Minibinder design against a bacterial toxin-antitoxin toxin

This site on the toxin component of a bacterial toxin-antitoxin system asks a helical binder to cover a hydrophobic patch while satisfying the charged side chains and exposed backbone around it. All structures and binding outcomes here are computed predictions, not measurements.

Target sequence: MEIHWSDEKNDLLKQKFGFGFERIVIALSEGMLLDDRRHVNIERYAHQRQLVVEIEGYAFIVPYVETERGVFLKTFFPSRKAVRSREQEQTWQ

Starting binder, 85 residues: MFRRFRALQRRLFEELIKRSNDSEAIKKFATAFANTAARARREGLSDEERISDFQNEVRRLARENPSDDFKLIEKIALEVARELQ

Structure prediction before any mutation:
């Protein structure tokens, strides 16, 4: 599986949030994936999916598309929802 | 040990991001990082096996991408791995 993203978008996300897609990959490798779902507007975005990942107690939504060899991460933005305790994140692996 | 292993992986990735200006090197490492995590889950690897698998993958990347960035990544991985002991 290959993971790709736009470098220009990543620079913008770093300016806005202080981190980019690299931090999303770290969260995924740490088992902090809360959800992987279809886009809510499937008629307009039928080929898009969303990851929901936890970073330092906060949920982030990560729209992405599947590619022939992996995934392309489009962007991310925070969810307002509180997330579970950090102690529990270790038991999922 | 598993929490310390994840801390090692995270520190290595953060050092790569900090020191490298090569976005393709970062994406290759991200790919390898995700693939080793997925393999460990799929195969039920022990903590020692996960650490060895990750170290082997870092060495493979450094061998296949003979750049100063990947040589540095390999060196940092060895230094941080010794801190886990």
């Amino acid at each position: 599986m290959e993971i790709h993203w736009s470098d220009e978008k990543n620079d913008l996300l770093k300016q806005k949030f202080g981190f980019g897609f690299e931090r999303i990959v770290i969260a995924l490798s740490e088992g902090m994936l809360l959800d992987d779902r279809r886009h809510v507007n499937i008629e307009r975005y039928a080929h898009q999916r969303q990851l929901v990942v936890e970073i330092e107690g906060y949920a982030f939504i990560v729209p992405y598309v599947e590619t022939e060899r992996g995934v392309f991460l489009k962007t991310f933005f925070p969810s307002r929802k509180a997330v579970r305790s950090r102690e529990q994140e270790q038991t999922w692996q | 040990m598993f929490r310390r292993f994840r801390a090692l992986q995270r520190r290595l990735f953060e050092e790569l991001i900090k020191r490298s200006n090569d976005s393709e090197a970062i994406k290759k490492f991200a790919t390898a990082f995700a693939n080793t995590a997925a393999r460990a889950r799929r195969e039920g690897l022990s903590d020692e096996e996960r650490i060895s698998d990750f170290q082997n993958e870092v060495r493979r990347l450094a061998r296949e991408n003979p750049s100063d960035d990947f040589k540095l990544i390999e060196k940092i991985a060895l230094e941080v791995a010794r801190e886990l002991q």

The site joins the target's N-terminal strand, around Ile3, to a helix bearing Glu22, Val25, Ile26, Ser29 and Glu30. The binder's first helix lies against that target helix, while its second also reaches the strand and the target's Trp5 and Asp7. Every substitution is in the binder, and each trial is built on and compared with the best design so far.

Trial 1. Glycine in place of Glu14, with isoleucine in place of Thr31, is strongly disfavored by the calculation. Glu14 only grazes the target's Ile26, but Thr31 rests against its Glu2 and hydrogen-bonds to the backbone of its Ile3. The variant cannot be placed reliably. Isoleucine lacks a hydroxyl for that bond and glycine can loosen a helix, so either could be responsible.

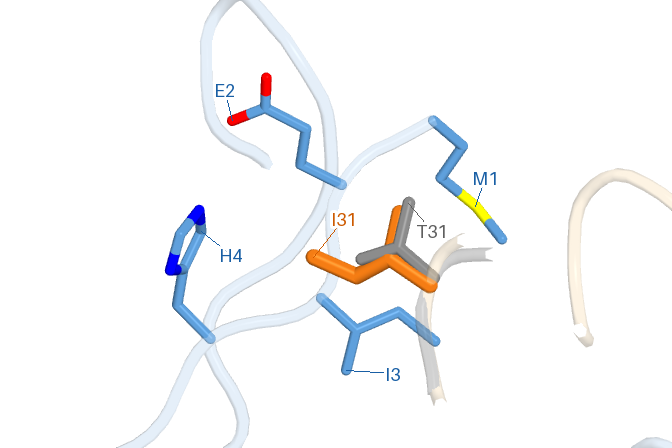
Isoleucine in place of Thr31 near target Glu2 and Ile3, overlaid on the earlier design's pose, with the old side chain gray, the new one orange and target residues blue. Only one of the repeated predictions is pictured each time, with dashes for its possible hydrogen bonds; some don't hold up in repeat predictions, and the text doesn't count them.

Trial 2. With glycine in place of Phe2 and lysine in place of Arg3, the calculation shows no real preference. Phe2 merely brushes the target's Gln93, and Arg3 and both replacements have no lasting contact, so this end of the binder seems to contribute little.

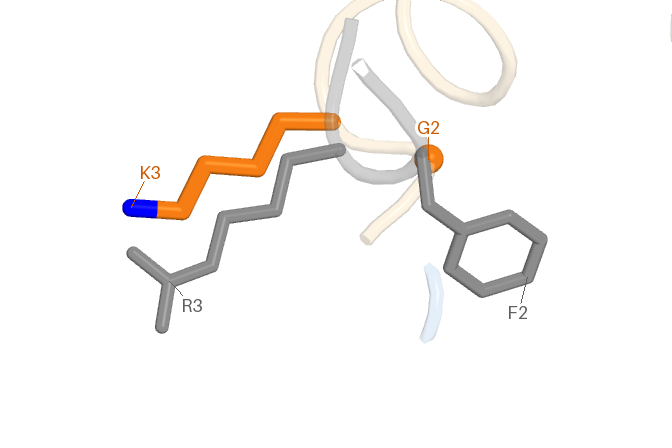
Glycine in place of Phe2 and lysine in place of Arg3, with the old binder overlaid on the new pose and no target residue close enough to draw.

Trial 3. The calculation strongly disfavors lysine in place of Ala34. The alanine, on the second helix, lightly touches the target's Met1 and Ile3, and with lysine no dependable binding arrangement emerges. A charged amine is probably costly in these nonpolar surroundings.

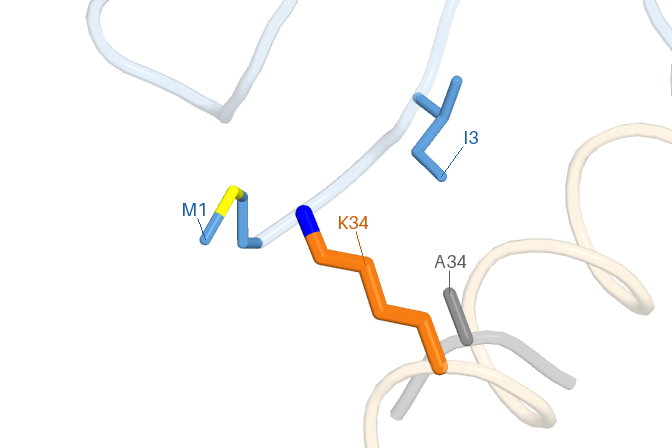
Lysine in place of Ala34, beside target Met1 and Ile3.

Trial 4. Leucine in place of Phe13 is heavily disfavored. The phenylalanine ring lies across the target's Glu22, Val25 and Ile26, whereas the leucine variant has no trustworthy placement. Hydrophobicity alone seems insufficient here, perhaps because leucine cannot cover as much of the target helix as a flat ring.

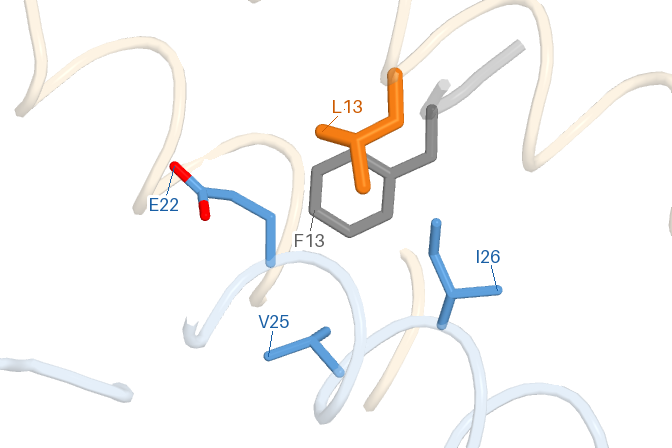
Leucine in place of Phe13, with target Glu22, Val25 and Ile26.

Trial 5. Leucine in place of both Phe2 and Arg3 is neither favored nor disfavored. The faint contact of Phe2 with the target's Gln93 goes, and neither leucine settles against the target, again suggesting that these positions lie outside the working interface.

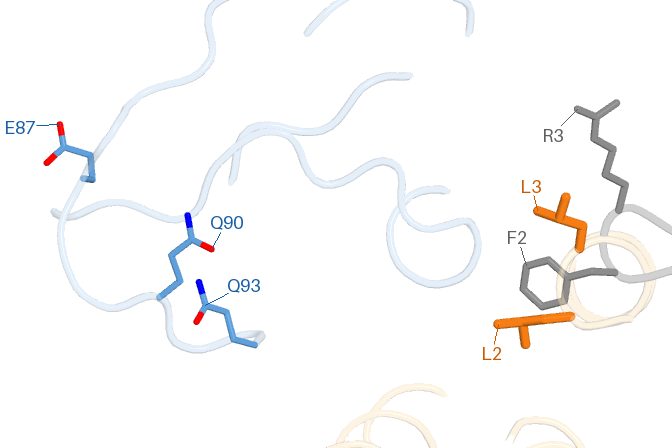
Leucines in place of Phe2 and Arg3, near target Glu87, Gln90 and Gln93.

Trial 6. Glutamate in place of Phe2, together with phenylalanine in place of Glu14, is strongly disfavored. The original residues only skim the target's Gln93 and Ile26 respectively, yet the modelled complex becomes uncertain. Position 2 tolerates other changes, which casts suspicion on the loss of Glu14, but neither substitution is tested alone.

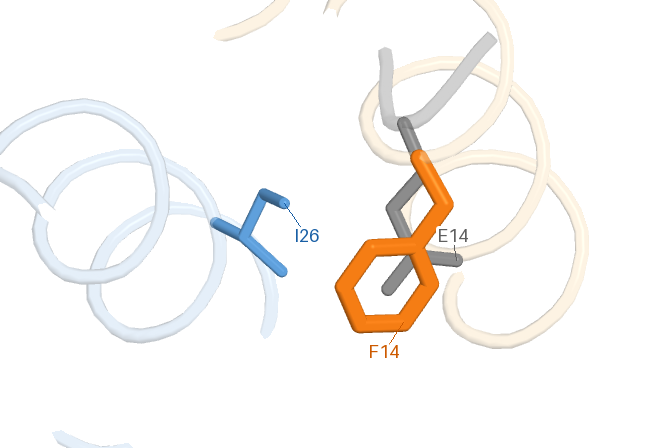
Phenylalanine in place of Glu14 near target Ile26, overlaid on the earlier design's pose.

Trial 7. Lysine in place of Arg6 and valine in place of Ala34 are together favored by the calculation, and the variant becomes the best design so far. Arg6 lies against the target's Glu30 and Gln93, hydrogen-bonding to the former's backbone and to the latter, while lysine only grazes Glu30. Valine turns alanine's light contacts into firm packing against the target's Ile3 and Trp92. That added nonpolar contact is a plausible source of the gain, though the pair is not separated.

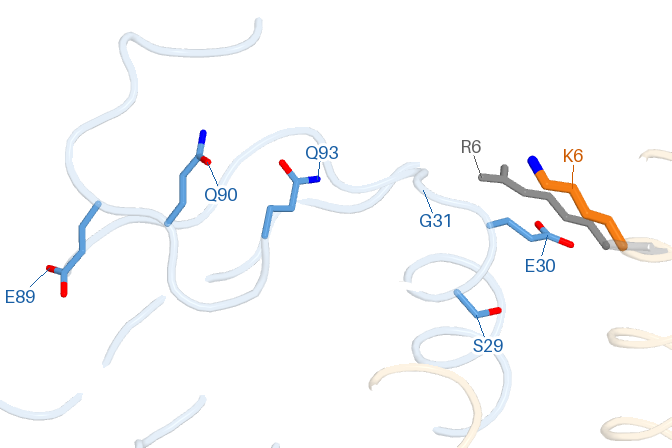
Lysine in place of Arg6, with target residues including Ser29, Glu30 and Gln93.

Trial 8. Tyrosine in place of Phe13 is disfavored. The ring still meets the target's Glu22 and Ile26 but trades Val25 for Arg23. In this design, accommodating the hydroxyl may draw the ring away from the hydrophobic patch.

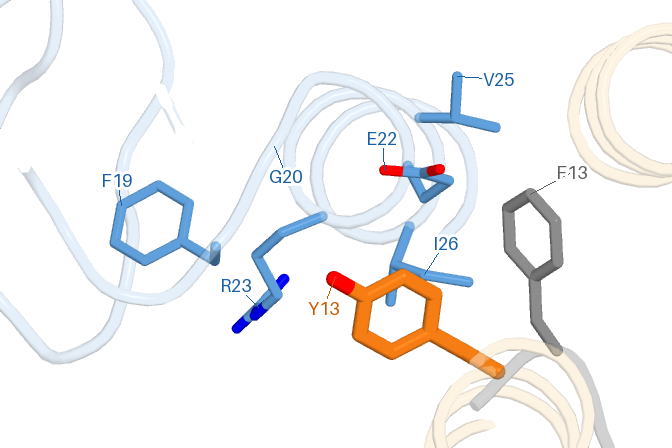
Tyrosine in place of Phe13, with target Glu22, Arg23, Val25 and Ile26.

Trial 9. Valine in place of Ala30 is sharply disfavored by the calculation. The alanine's methyl group fits against the target's Trp5 and Val25, and with valine the binder finds no reliable seat. The second helix probably passes too close to the target here for a branched side chain.

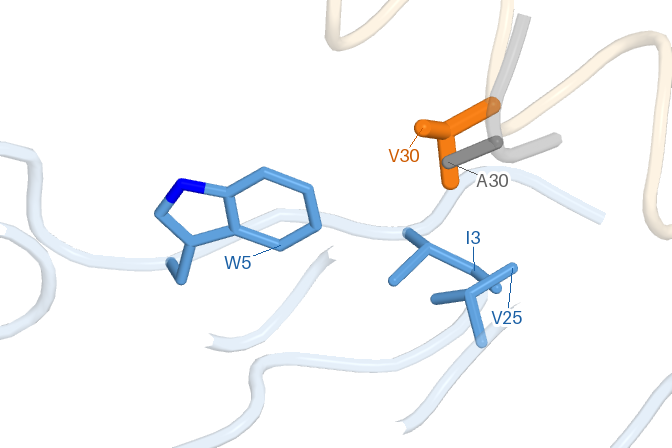
Valine in place of Ala30, facing target Ile3, Trp5 and Val25.

Trial 10. The calculation strongly disfavors tyrosine in place of Lys27. Lysine lies along the target's Trp5, hydrogen-bonds to that residue's backbone and forms a salt bridge with the target's Asp7. The tyrosine variant yields no credible complex, plausibly because a rigid, neutral ring cannot replace a flexible chain with a positive tip.

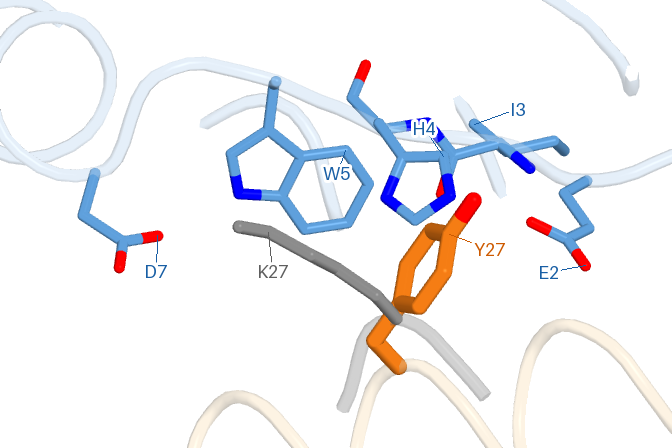
Tyrosine in place of Lys27 near target Trp5 and Asp7, overlaid on the earlier design's pose.

Trial 11. Methionine in place of Val34 leaves the prediction essentially unchanged, so valine stays. The longer chain keeps the target's Ile3 and Trp92 and adds its Val25, Leu28 and Ser29, but the binder's Ala37 loses contact with Ser29. The wider reach brings no net gain, perhaps because it eases the neighboring helical turn away.

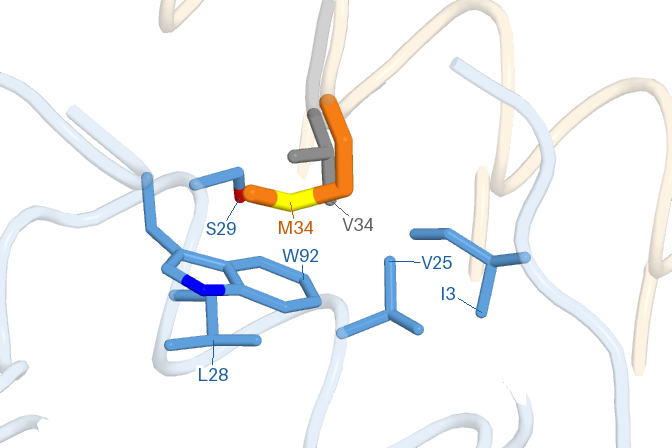
Methionine in place of Val34, among target Ile3, Val25, Leu28, Ser29 and Trp92.

Trial 12. Valine in place of Phe33 is strongly favored and is carried forward. In the best design so far, the phenylalanine sits against the target's Val25. Valine keeps that contact, and the binder's Gln9 gains a hydrogen bond to the target's Ser29. Removing the bulky ring may let both helices settle better, though the contacts alone hardly explain so large a gain.

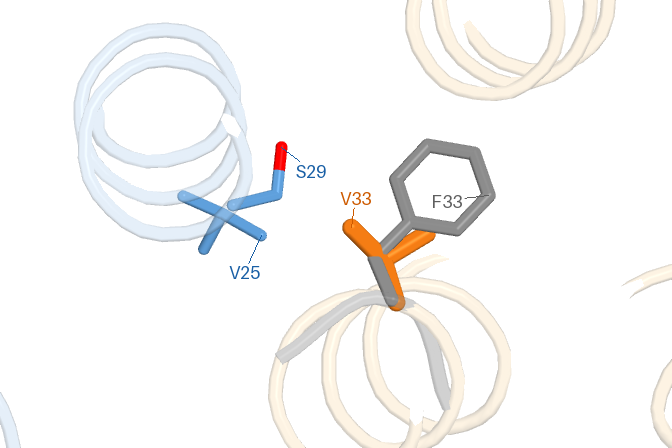
Valine in place of Phe33, next to target Val25 and Ser29.

Trial 13. Threonine in place of Lys27, combined with tryptophan in place of Val34, is heavily disfavored. The lysine's contacts with the target's Trp5 and Asp7, and the valine's with its Ile3, give way to an uncertain placement. Threonine cannot form the salt bridge and tryptophan may be too large; either could suffice.

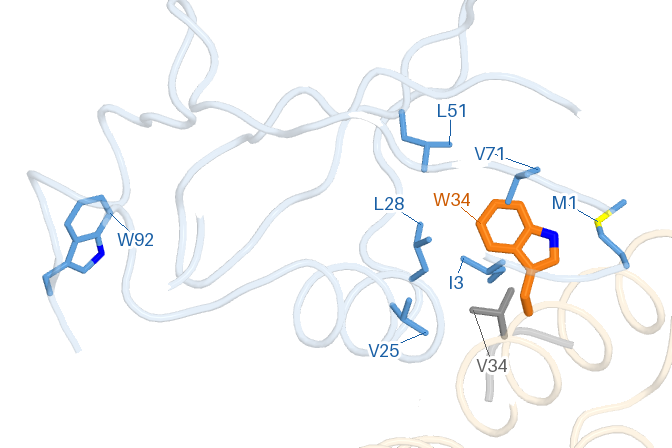
Tryptophan in place of Val34, with target residues including Ile3, Val25, Leu28 and Trp92.

Trial 14. Aspartate in place of Gln9, with serine in place of Asn35, is strongly disfavored by the calculation. Aspartate keeps the hydrogen bond to the target's Ser29 and adds packing against it. Serine, shorter than asparagine, loses the hydrogen bond to the backbone of the target's Met1 and hardly reaches that residue. This loss may explain the result, as may a new negative charge close to the target's Glu30.

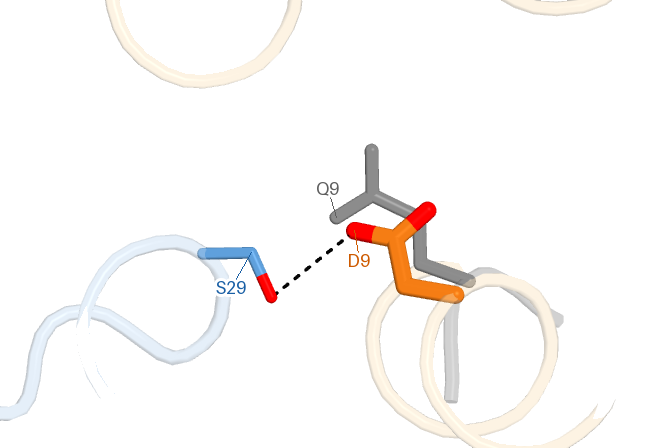
Aspartate in place of Gln9, beside target Ser29.

Trial 15. The calculation favors glycine in place of Ala30 together with leucine in place of Gln55, and both are kept. Alanine's packing against the target's Trp5 and Val25 dwindles to a light touch on Val25, while position 55, on the third helix, makes no stable target contact in either form. The binder's Gln9 also loses its bond to the target's Ser29, and the binder's Val33 its contact with Val25. These losses do not explain the gain. Glycine may relieve crowding, or leucine may stabilize the binder's fold.

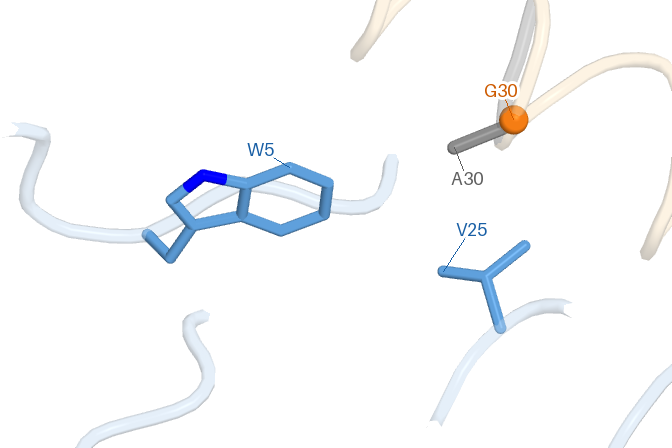
Glycine in place of Ala30, facing target Trp5 and Val25.

Trial 16. Alanine in place of Leu16 is disfavored. Neither residue holds a contact with the target, but the binder's Lys6, which by now hydrogen-bonds to the backbone of the target's Glu30, loses that bond, while the binder's Val33 regains the target's Val25. Leu16 may help position the first helix from within the binder.

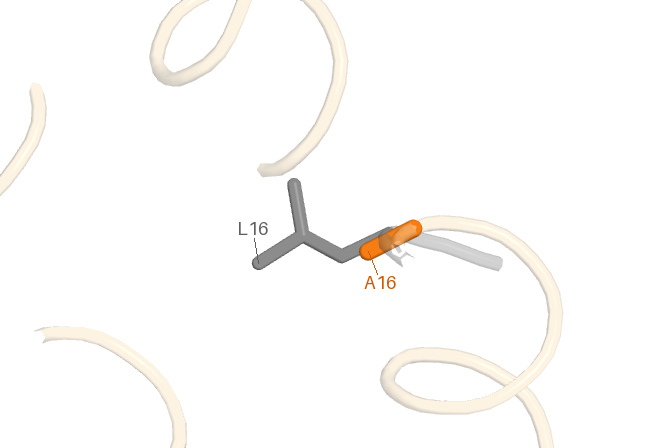
Alanine in place of Leu16, with no target residue close enough to draw.

Trial 17. Tyrosine in place of Phe13 and alanine in place of Glu74 come out about even with the best design so far, and are not kept. Position 74, on the fourth helix, has no lasting target contact either way. Unlike in trial 8, tyrosine preserves the ring's contacts with the target's Glu22, Val25 and Ile26, possibly because the intervening substitutions make room for it.

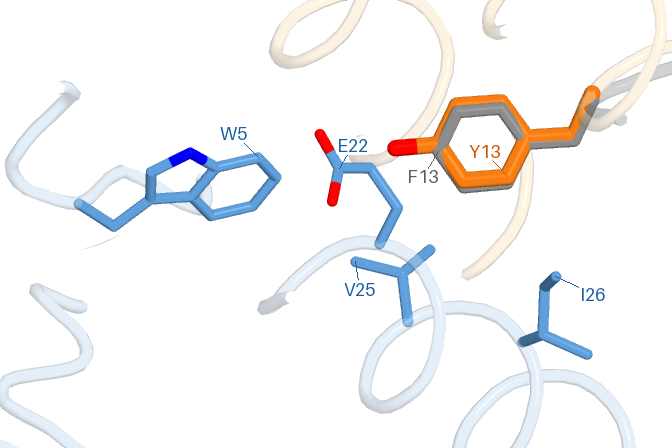
Tyrosine in place of Phe13, with target Trp5, Glu22, Val25 and Ile26.

Trial 18. For tyrosine in place of Phe13 paired with valine in place of Ala32, the calculation has no clear preference, and neither is adopted. Position 32 stays off the target in both forms, and tyrosine again matches phenylalanine's contacts. The hydroxyl appears tolerated in this background, without evident benefit.

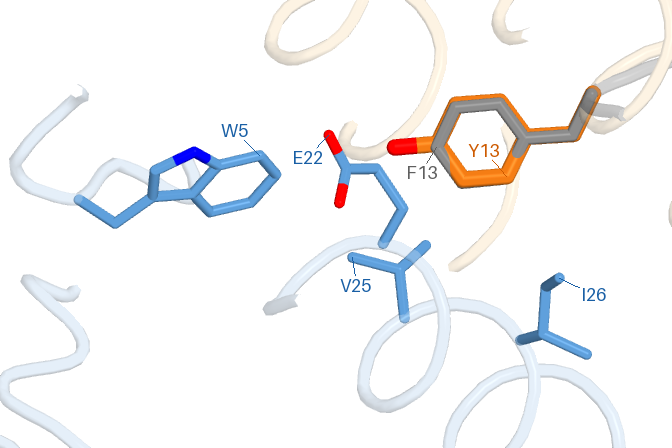
Tyrosine in place of Phe13, beside target Trp5, Glu22, Val25 and Ile26.

The best design overall comes from trial 15 and carries Lys6, Gly30, Val33, Val34 and Leu55. The calculation strongly favors it over the starting binder and models its interface with confidence.

Final binder: MFRRFKALQRRLFEELIKRSNDSEAIKKFGTAVVNTAARARREGLSDEERISDFLNEVRRLARENPSDDFKLIEKIALEVARELQ

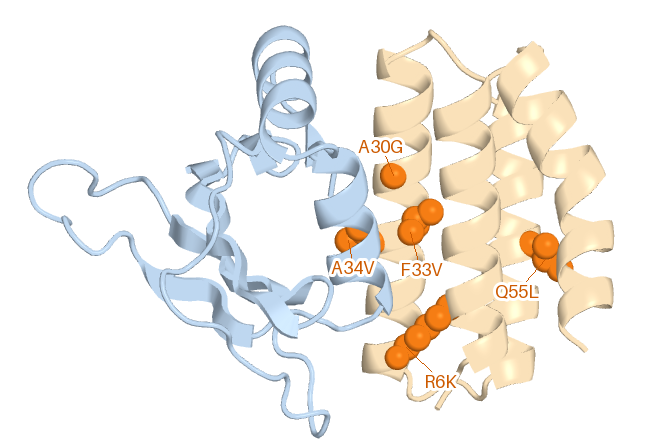
The final complex, with the target pale blue, the binder pale orange and side chains that differ from the start shown as orange spheres.

Against this target, the predictions favor an aromatic ring at binder position 13, most consistently phenylalanine, covering the target's Glu22, Val25 and Ile26. On the second helix they favor modest side chains: glycine or alanine at 30, valine over phenylalanine at 33, and a medium nonpolar residue at 34, valine or methionine, against the target's Ile3 and Val25.

Polar contacts surround this core. The binder's Lys27 engages the target's Trp5 and Asp7, and its Thr31 and Asn35 hydrogen-bond to the backbone of the target's Ile3 and Met1, although those two are changed only in combination. The binder's Lys6 and Arg10 hold the target's Glu30 through a backbone hydrogen bond and a salt bridge, respectively.

The predictions argue against leucine at binder position 13, valine at 30, lysine at 34, tyrosine at 27 and alanine at 16. Replacing Glu14 or putting tryptophan at 34 also calls for caution, on the weaker evidence of paired substitutions. Additional contacts do not reliably improve predicted binding here, and what the calculation appears to favor is a compact, uncrowded nonpolar center with its polar anchors intact.